The target is a DUF1330 domain-containing protein.

Target sequence: MNGIELDPKRVLVAESQVPSGKPVTMINLVQFNDHAQYGDTFEKPCSGMEAYLQRYAPIFNEVAALEQIEGIEIVYLGNVASTILGTIDPIWDAVALVRYPTFKAFRKIIESPLYRERAEKHRKAALKAWEFIATYQP

Starting antibody Fv, numbered sequentially along each chain: VH: DVQLQESGPSLVKPSQTLSLTCSVTGDSVTDNARSWIRKFPGNRLEYMGYVFPTGITKYNPSLKSRISITRDTSKNQYYLDLNSVTTEDTATYYCANYFLEYWGQGTLVTVSA VL: DIVLTQSPATLSVTPGNSVSLSCRASQSIFIVLHWYQQKSHESPRLLIKYASTLESGIPSRFSGSGSGTDFTLSINSVETEDFGMYFCQQSLKFPFTFGGGTKLEIK

Modelled complex:
């Protein structure tokens, strides 16, 4: 549960560790909840994957358009077939590599009031586990 | 239950603007992204564009600056305007939600002199 | 734009037999592929979302499979109400695109 929240301090540290003004590729390892976990909000029931793809992703794209962020690219999206070596828990469902034009562009999206108020709840409801890693090409 | 209904003229002359209305019931027009799709003679479907809940729009590049999608939240309606039409714009036009789970009945618009 | 190629264009089947319809993408769309049915004078109806997830209210004789570039819609024991057009559609990369359709008709 706690591995699905972004820590603002760690986000700022990560930004200082990547080249300024250059593209960054975010590695996402995700495990979906079978049922989206909305708690006592009165959202319509759905699967975790539905919450992510049909609810979270459209609002994420809306925020990017509102913040005038261009050039976000899905470099890779795959289903996990097997974990050959590594931890057995979590059992990952999918891998997404998403390239942002800069780390600052990523920050503008996640720091938007619209993202925090409308998108974040769907991500948190959708995901049982999440590893989120910033990378760059040397 | 959500229902979508298209309305507008069935005949438009070349070079004019094709204007259609989608009336939404059972849902607020701002609760979801709202889209327009068309089906040409010969069964080719085209996703024309959509409007986000915030009012931000995204249009198929094939339509360039000819397309406009707008909303009137007080009437719970959204609209398609397609400028400078030609006979190649003859199609059945549908309103739908972003993920195409709910479709209107469709309205045939013929572009003819 | 991502091109979706459906085959065959027309498929004739005797009710009670099973069929498979193919959709191939010009580049990987992972599992972001949806299937629609459209009968004469009706609007399209969503059958399958995300390659394999059956939409609520759709009979279990419909199923979907595939990922990447190759996708299949299967209908087990076709019923007379199943005849019509079938379209695949991708929603990974805008502009979202449709296949050219497969007509399922009685043999």
């Amino acid at each position: 549960m706690n591995g699905i929240e972004l820590d603002p301090k760690r986000v700022l540290v990560a930004e200082s560790q990547v080249p300024s003004g250059k593209p960054v590729t975010m590695i996402n390892l995700v495990q979906f909840n079978d049922h989206a976990q909305y708690g006592d909000t009165f959202e319509k029931p759905c699967s975790g994957m539905e919450a992510y793809l049909q609810r979270y992703a459209p609002i994420f794209n809306e925020v990017a358009a509102l913040e005038q962020i261009e050039g976000i690219e899905i470099v890779y999206l795959g289903n996990v077939a097997s974990t050959i070596l590594g931890t057995i828990d979590p059992i990952w469902d999918a891998v997404a590599l998403v390239r942002y034009p800069t780390f600052k562009a990523f920050r503008k999206i996640i720091e938007s009031p619209l993202y925090r108020e409308r998108a974040e709840k769907h991500r948190k409801a959708a995901l049982k586990a999440w590893e989120f890693i910033a990378t760059y090409q040397p | 239950d959500v229902q979508l209904q298209e309305s507008g003229p069935s005949l438009v002359k070349p070079s004019q603007t094709l204007s259609l209305t989608c009336s939404v019931t059972g849902d607020s027009v701002t609760d979801n992204a709202r889209s327009w799709i068309r089906k040409f003679p010969g069964n080719r479907l085209e996703y024309m564009g959509y409007v986000f809940p915030t009012g931000i729009t995204k249009y198929n590049p094939s339509l360039k600056s000819r397309i406009s999608i707008t909303r009137d939240t007080s009437k719970n309606q959204y609209y398609l305007d397609l400028n400078s039409v030609t006979t190649e714009d003859t199609a059945t036009y549908y309103c739908a939600n972003y993920f195409l789970e709910y479709w209107g009945q469709g309205t045939l618009v013929t572009v003819s002199a | 734009d991502i091109v979706l190629t459906q085959s065959p264009a027309t498929l004739s089947v005797t009710p009670g037999n099973s069929v498979s319809l193919s959709c191939r993408a010009s580049q990987s769309i992972f599992i972001v592929l949806h299937w629609y049915q459209q009968k004469s004078h009706e609007s399209p109806r969503l059958l399958i979302k995300y390659a394999s997830t059956l939409e609520s209210g759709i009979p279990s004789r419909f199923s979907g499979s595939g990922s990447g570039t190759d996708f299949t819609l299967s209908i087990n024991s076709v019923e007379t109400e199943d005849f019509g057009m079938y379209f695949c559609q991708q929603s990974l990369k805008f502009p979202f695109t449709f296949g050219g359709g497969t007509k399922l008709e009685i043999k």

All structures and effects on binding here are computed predictions, not measurements.

## Variant 1

Q: What would you expect heavy-chain T54N to do to binding?

A: It is predicted to weaken it greatly. In CDR-H2, Thr54 packs against the target's helical Glu62 and hydrogen-bonds to it, including through backbone. With Asn, no reliable binding pose emerges, suggesting that polarity alone cannot replace threonine's shape.

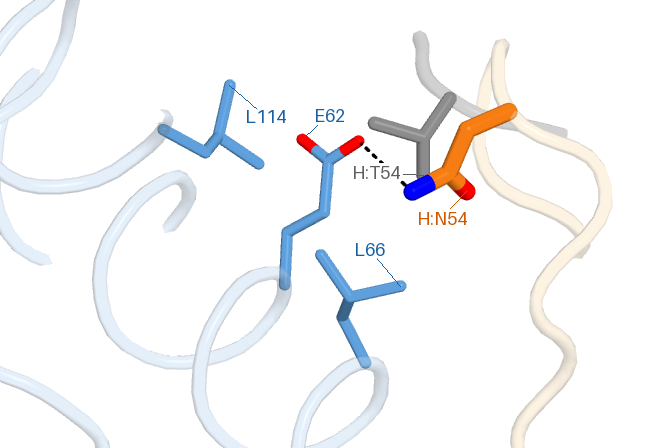
Heavy-chain T54N, with the old side chain gray, the new one orange, and target Glu62, Leu66 and Leu114 blue. In every panel, a dashed line is a polar contact in that particular model; the text goes by what most predictions agree on, which may be fewer bonds.

## Variant 2

Q: Does heavy-chain F99N damage the interface?

A: No, it is predicted to benefit binding, and this becomes the running best. In CDR-H3, Phe99 rests on target Gln54 and Pro58, whereas Asn only grazes Gln54. Lost packing does not explain the gain, though a small amide may suit that polar neighbor.

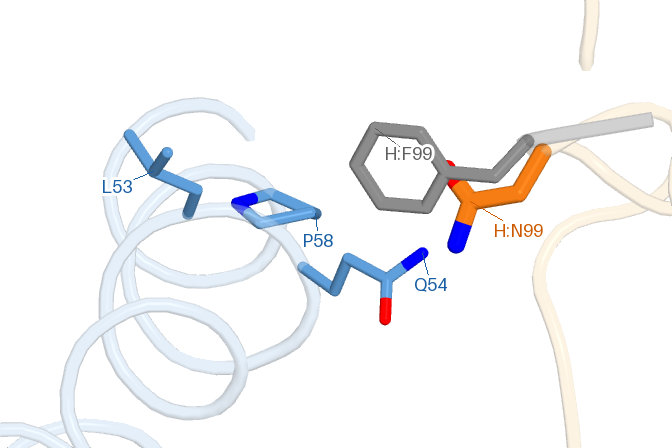
Heavy-chain F99N beside target Leu53, Gln54 and Pro58.

## Variant 3

Q: Would light-chain F30V give me a better binder?

A: No, a worse one is predicted. In CDR-L1, Phe30 covers target strand residues Leu77, Gly78 and Asn79. Val reaches only Leu77, and light-chain Tyr50 loses its packing against target Gln54. Valine is probably too small to span this surface.

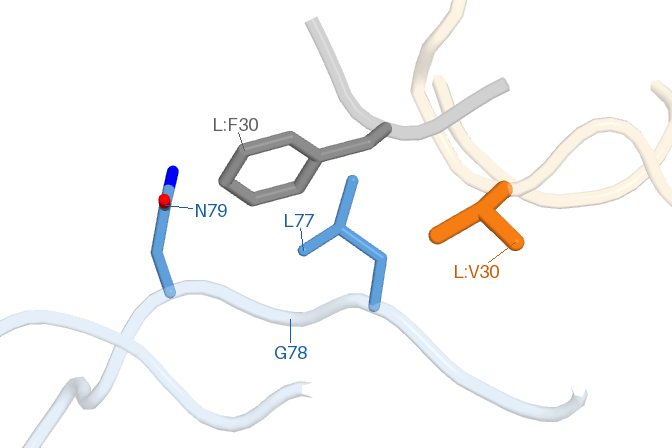
Light-chain F30V beside target Leu77, Gly78 and Asn79.

## Variant 4

Q: After heavy-chain F52G + light-chain F30Y, how well does the antibody bind?

A: Far less well than the running best in the prediction, with no dependable pose. Previously, heavy-chain Phe52 lay against target Glu62 and light-chain Phe30 against the strand. Losing the first ring or adding a hydroxyl to the second could be responsible.

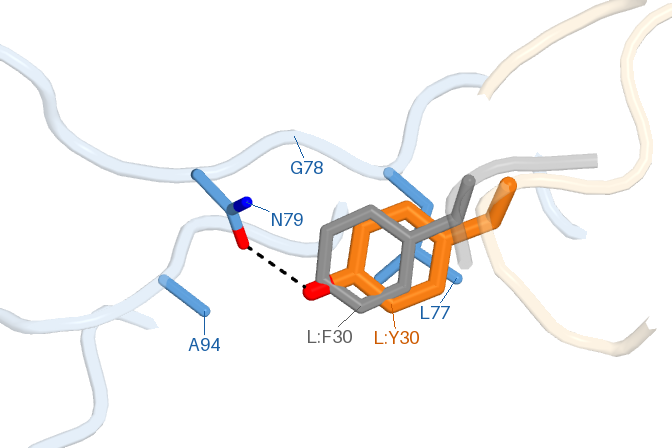
Light-chain F30Y beside target Leu77, Gly78, Asn79 and Ala94.

## Variant 5

Q: Is the heavy-chain P53D variant predicted to be the better binder?

A: No, far worse. In CDR-H2, Pro53 lightly brushes target Glu62 and Arg118, and with Asp the docking becomes uncertain. Proline may hold the loop in shape, and a carboxylate could also repel Glu62.

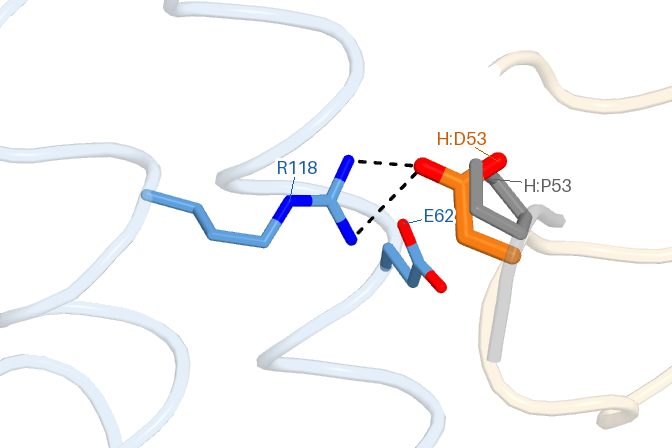
Heavy-chain P53D beside target Glu62 and Arg118.

## Variant 6

Q: What should heavy-chain N99F + light-chain V32L do to binding, if anything?

A: Little change is predicted, so the running best stays. Heavy-chain Phe99 restores packing against target Gln54 and Pro58. Light-chain Leu32 reaches target Leu77, where Val had no stable contact, while light-chain Phe30 shifts from target Gly78 and Asn79 to Ile74, Val75 and Tyr76. The two mutations may offset each other.

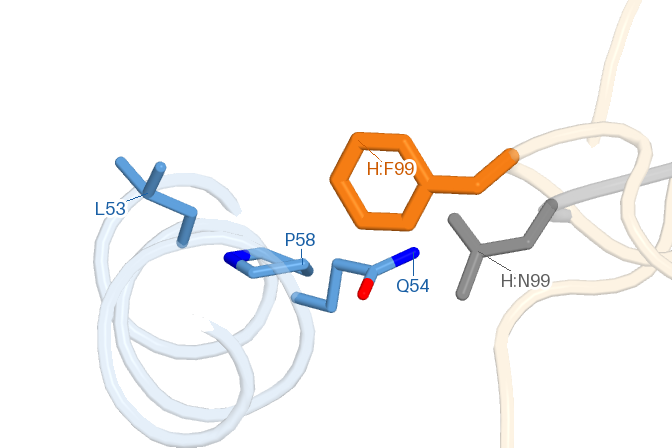
Heavy-chain N99F beside target Leu53, Gln54 and Pro58.

## Variant 7

Q: Can you tell whether light-chain F30N damages the interface?

A: Yes, predicted binding suffers. Asn packs against target Leu77 and hydrogen-bonds to its backbone, but gives up the ring's contacts with Gly78 and Asn79. As with valine, reduced coverage of the strand is the likely cost.

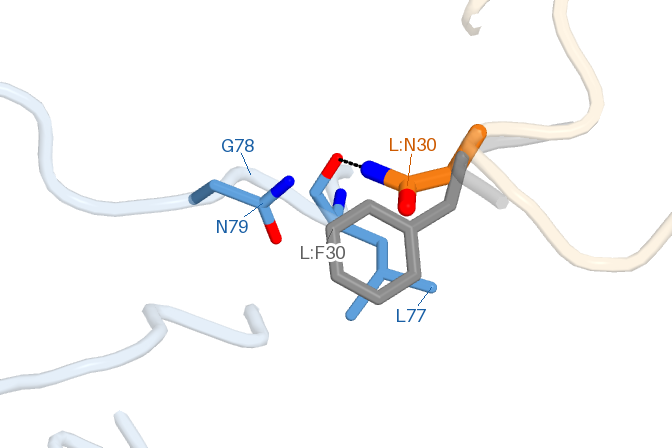
Light-chain F30N beside target Leu77, Gly78 and Asn79.

## Variant 8

Q: Would ordering heavy-chain F52S + P53G give me a better binder?

A: No, a much worse one is expected, with no trustworthy pose. The pair removes both the ring against target Glu62 and the proline near Glu62 and Arg118. CDR-H2 may become too flexible, though neither mutation can be singled out.

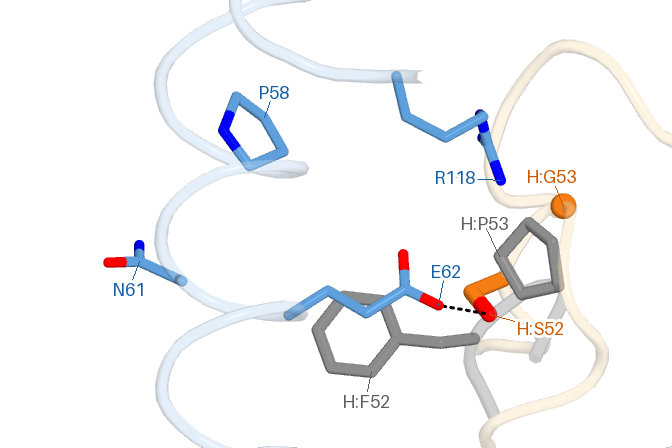
Heavy-chain F52S + P53G beside target Pro58, Asn61, Glu62 and Arg118.

## Variant 9

Q: How well does the antibody bind after heavy-chain F52K?

A: Predicted binding is far poorer. Lys might seem a natural partner for target Glu62, yet no convincing complex forms. The flat ring of Phe52 probably offers packing that a flexible, charged side chain cannot.

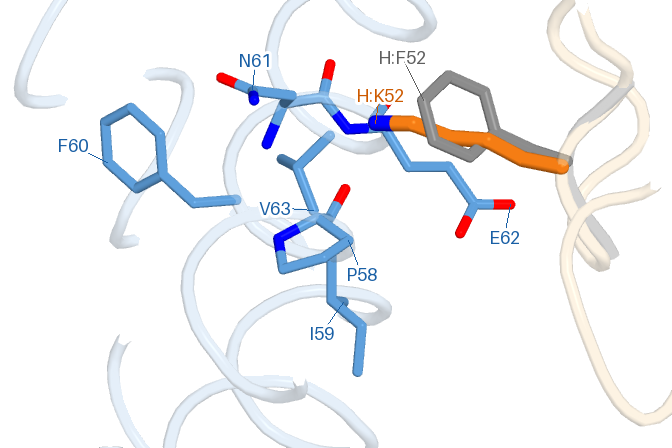
Heavy-chain F52K laid onto the earlier design's pose, with target Pro58 through Val63.

## Variant 10

Q: Is light-chain L92Y predicted to improve on the running best?

A: No, it is predicted to be worse. In CDR-L3, Leu92 touches target Leu77, while Tyr instead packs against Ile74 and hydrogen-bonds to its backbone. The new bond apparently does not repay the altered packing or extra bulk.

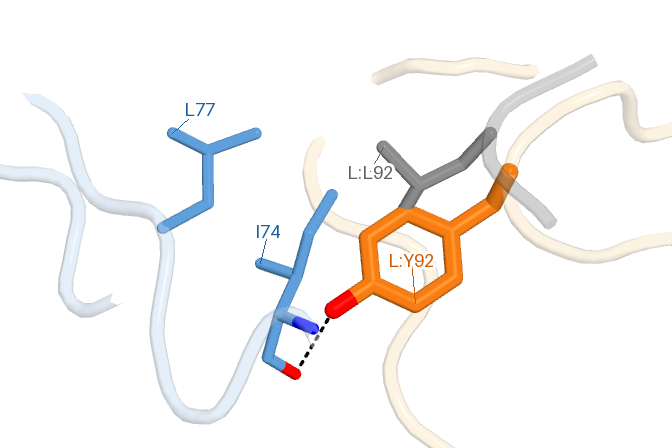
Light-chain L92Y beside target Ile74 and Leu77.

## Variant 11

Q: What would you expect from heavy-chain P53W?

A: Much weaker binding is predicted. Replacing the proline near target Glu62 and Arg118 again leaves the pose unresolved. That residues as different as Asp and Trp both fare badly suggests that proline's compact, backbone-restraining ring matters.

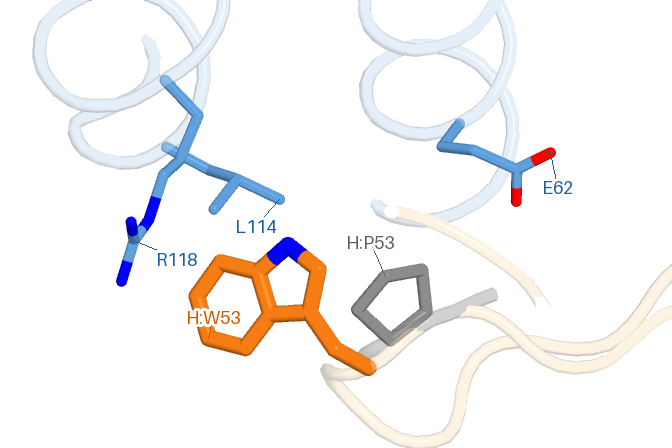
Heavy-chain P53W beside target Glu62, Leu114 and Arg118.

## Variant 12

Q: Does heavy-chain F52Y + K58V damage the interface?

A: No, modelled binding improves, and both mutations join F99N in the running best. Tyr52 keeps an aromatic ring against target Glu62, while heavy-chain position 58, also in CDR-H2, makes no lasting target contact as Lys or Val. The contacts do not explain the gain or show which mutation supplies it.

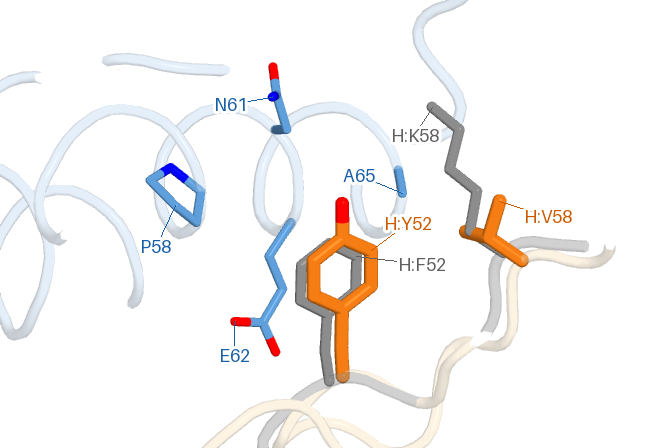
Heavy-chain F52Y + K58V with target Pro58, Asn61, Glu62 and Ala65.

## Variant 13

Q: Would heavy-chain N99L give me a better binder than I have now?

A: No, the prediction is a worse binder. In the running best, Asn99 now sits against target Gln54. Leu only skims it, although light-chain Leu92 gains contact with target Leu77. A nonpolar side chain seems a poorer partner for the glutamine's amide.

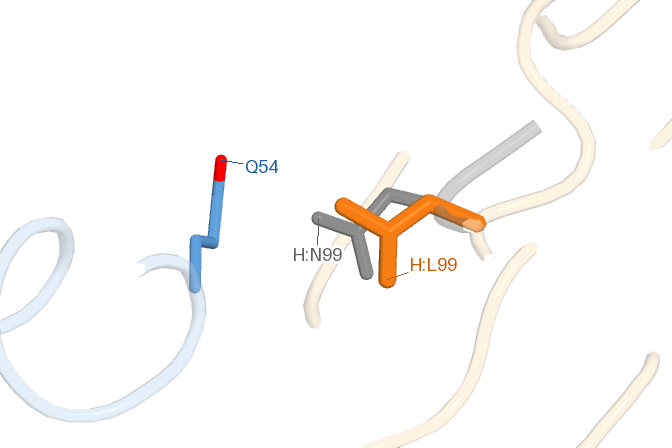
Heavy-chain N99L beside target Gln54.

## Variant 14

Q: After heavy-chain N99F alone, how well does the antibody bind?

A: Less well than before, by prediction. Phe keeps the contact with target Gln54 and adds Pro58, yet loses to Asn, consistent with variant 2. Polarity appears to matter more here than contact area.

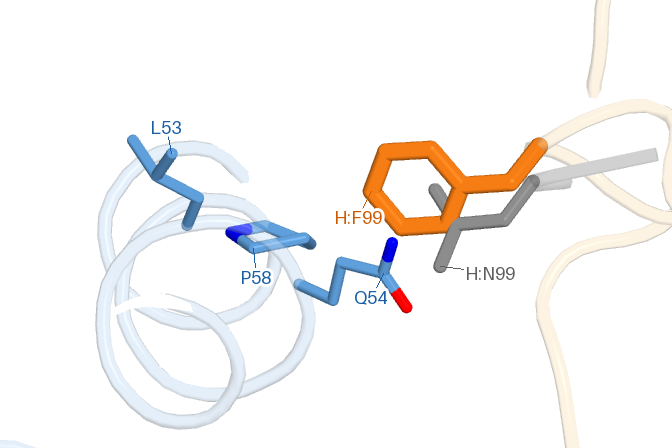
Heavy-chain N99F beside target Leu53, Gln54 and Pro58.

## Variant 15

Q: Is the heavy-chain Y52R variant predicted to be the better binder?

A: No, far worse. Without Tyr52 against target Glu62, the antibody cannot be placed reliably. Arg echoes Lys, reinforcing the inference that a positive charge is no substitute for this ring.

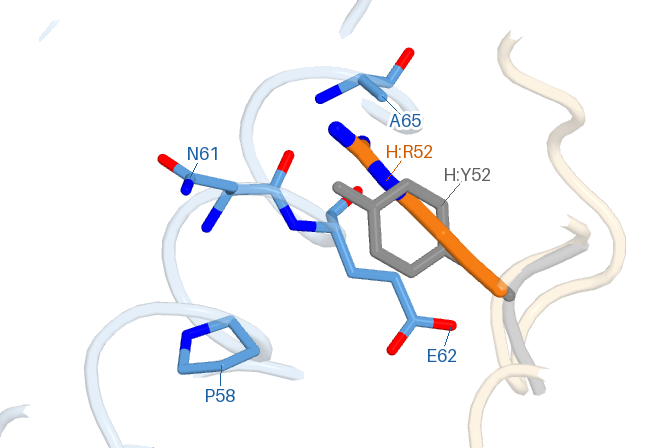
Heavy-chain Y52R laid onto the earlier design's pose, with target Pro58, Asn61, Glu62 and Ala65.

## Variant 16

Q: What would you expect light-chain I31F to do to binding?

A: It is predicted to strengthen it, and the mutation is kept. In CDR-L1, Ile31 touches target Met49, whereas Phe lies across Leu77, Gly78 and Asn79. Light-chain Phe30 yields Gly78 and Asn79 and gains Val75, so the two rings probably cover the strand better than one. Hydrogen bonds also appear from heavy-chain Asn99 to the target's Gln54 backbone and from heavy-chain Tyr102 to target Lys44.

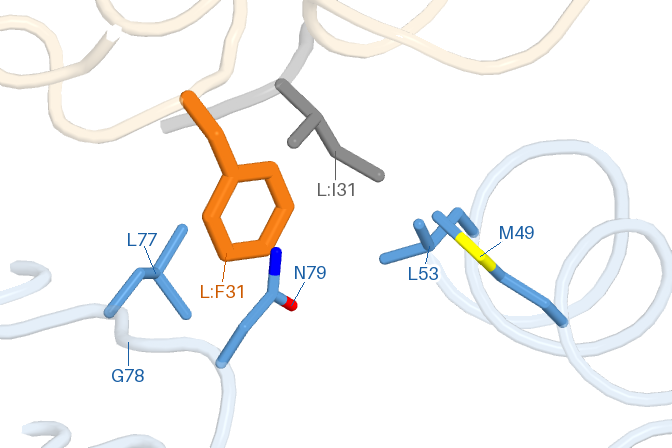
Light-chain I31F beside target Met49, Leu53, Leu77, Gly78 and Asn79.

## The final design

The overall best carries heavy-chain F52Y + K58V + F99N and light-chain I31F, and is predicted to bind far better than the starting antibody.

Final sequence: VH: DVQLQESGPSLVKPSQTLSLTCSVTGDSVTDNARSWIRKFPGNRLEYMGYVYPTGITVYNPSLKSRISITRDTSKNQYYLDLNSVTTEDTATYYCANYNLEYWGQGTLVTVSA VL: DIVLTQSPATLSVTPGNSVSLSCRASQSIFFVLHWYQQKSHESPRLLIKYASTLESGIPSRFSGSGSGTDFTLSINSVETEDFGMYFCQQSLKFPFTFGGGTKLEIK

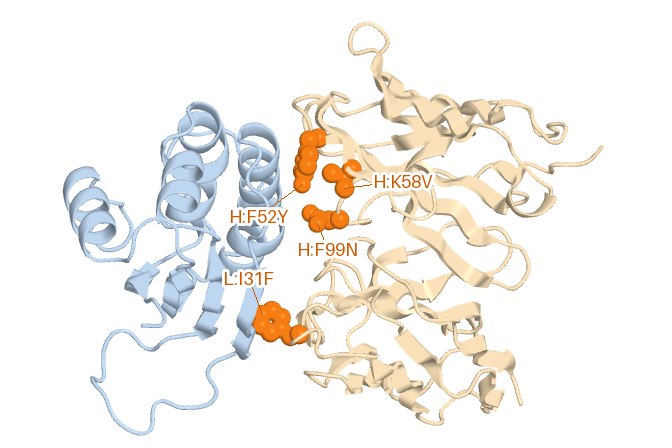
The final complex, with the target pale blue, the binder pale orange, and side chains that differ from the start as orange spheres.

## What this target wants

At the target's helical Glu62, the predictions favor an aromatic ring at heavy-chain 52, followed by Pro53 and a hydrogen-bonding Thr54. This is the least tolerant region tested. Near target Gln54, they prefer polar Asn at heavy-chain 99 over Leu or Phe.

Along the target strand from Ile74 to Asn79, they favor broad nonpolar packing from light-chain Phe30, Phe31 and Leu92. Light-chain Lys49 forms a salt bridge with target Glu50, and light-chain Tyr50 lies against target Met49, Leu53 and Gln54, though neither position is tested by mutation.

The predictions argue against positive charge at heavy-chain 52, replacing heavy-chain Pro53 or Thr54, shrinking light-chain Phe30, or placing Tyr at light-chain 92. An added hydrogen bond or contact does not by itself ensure better predicted binding.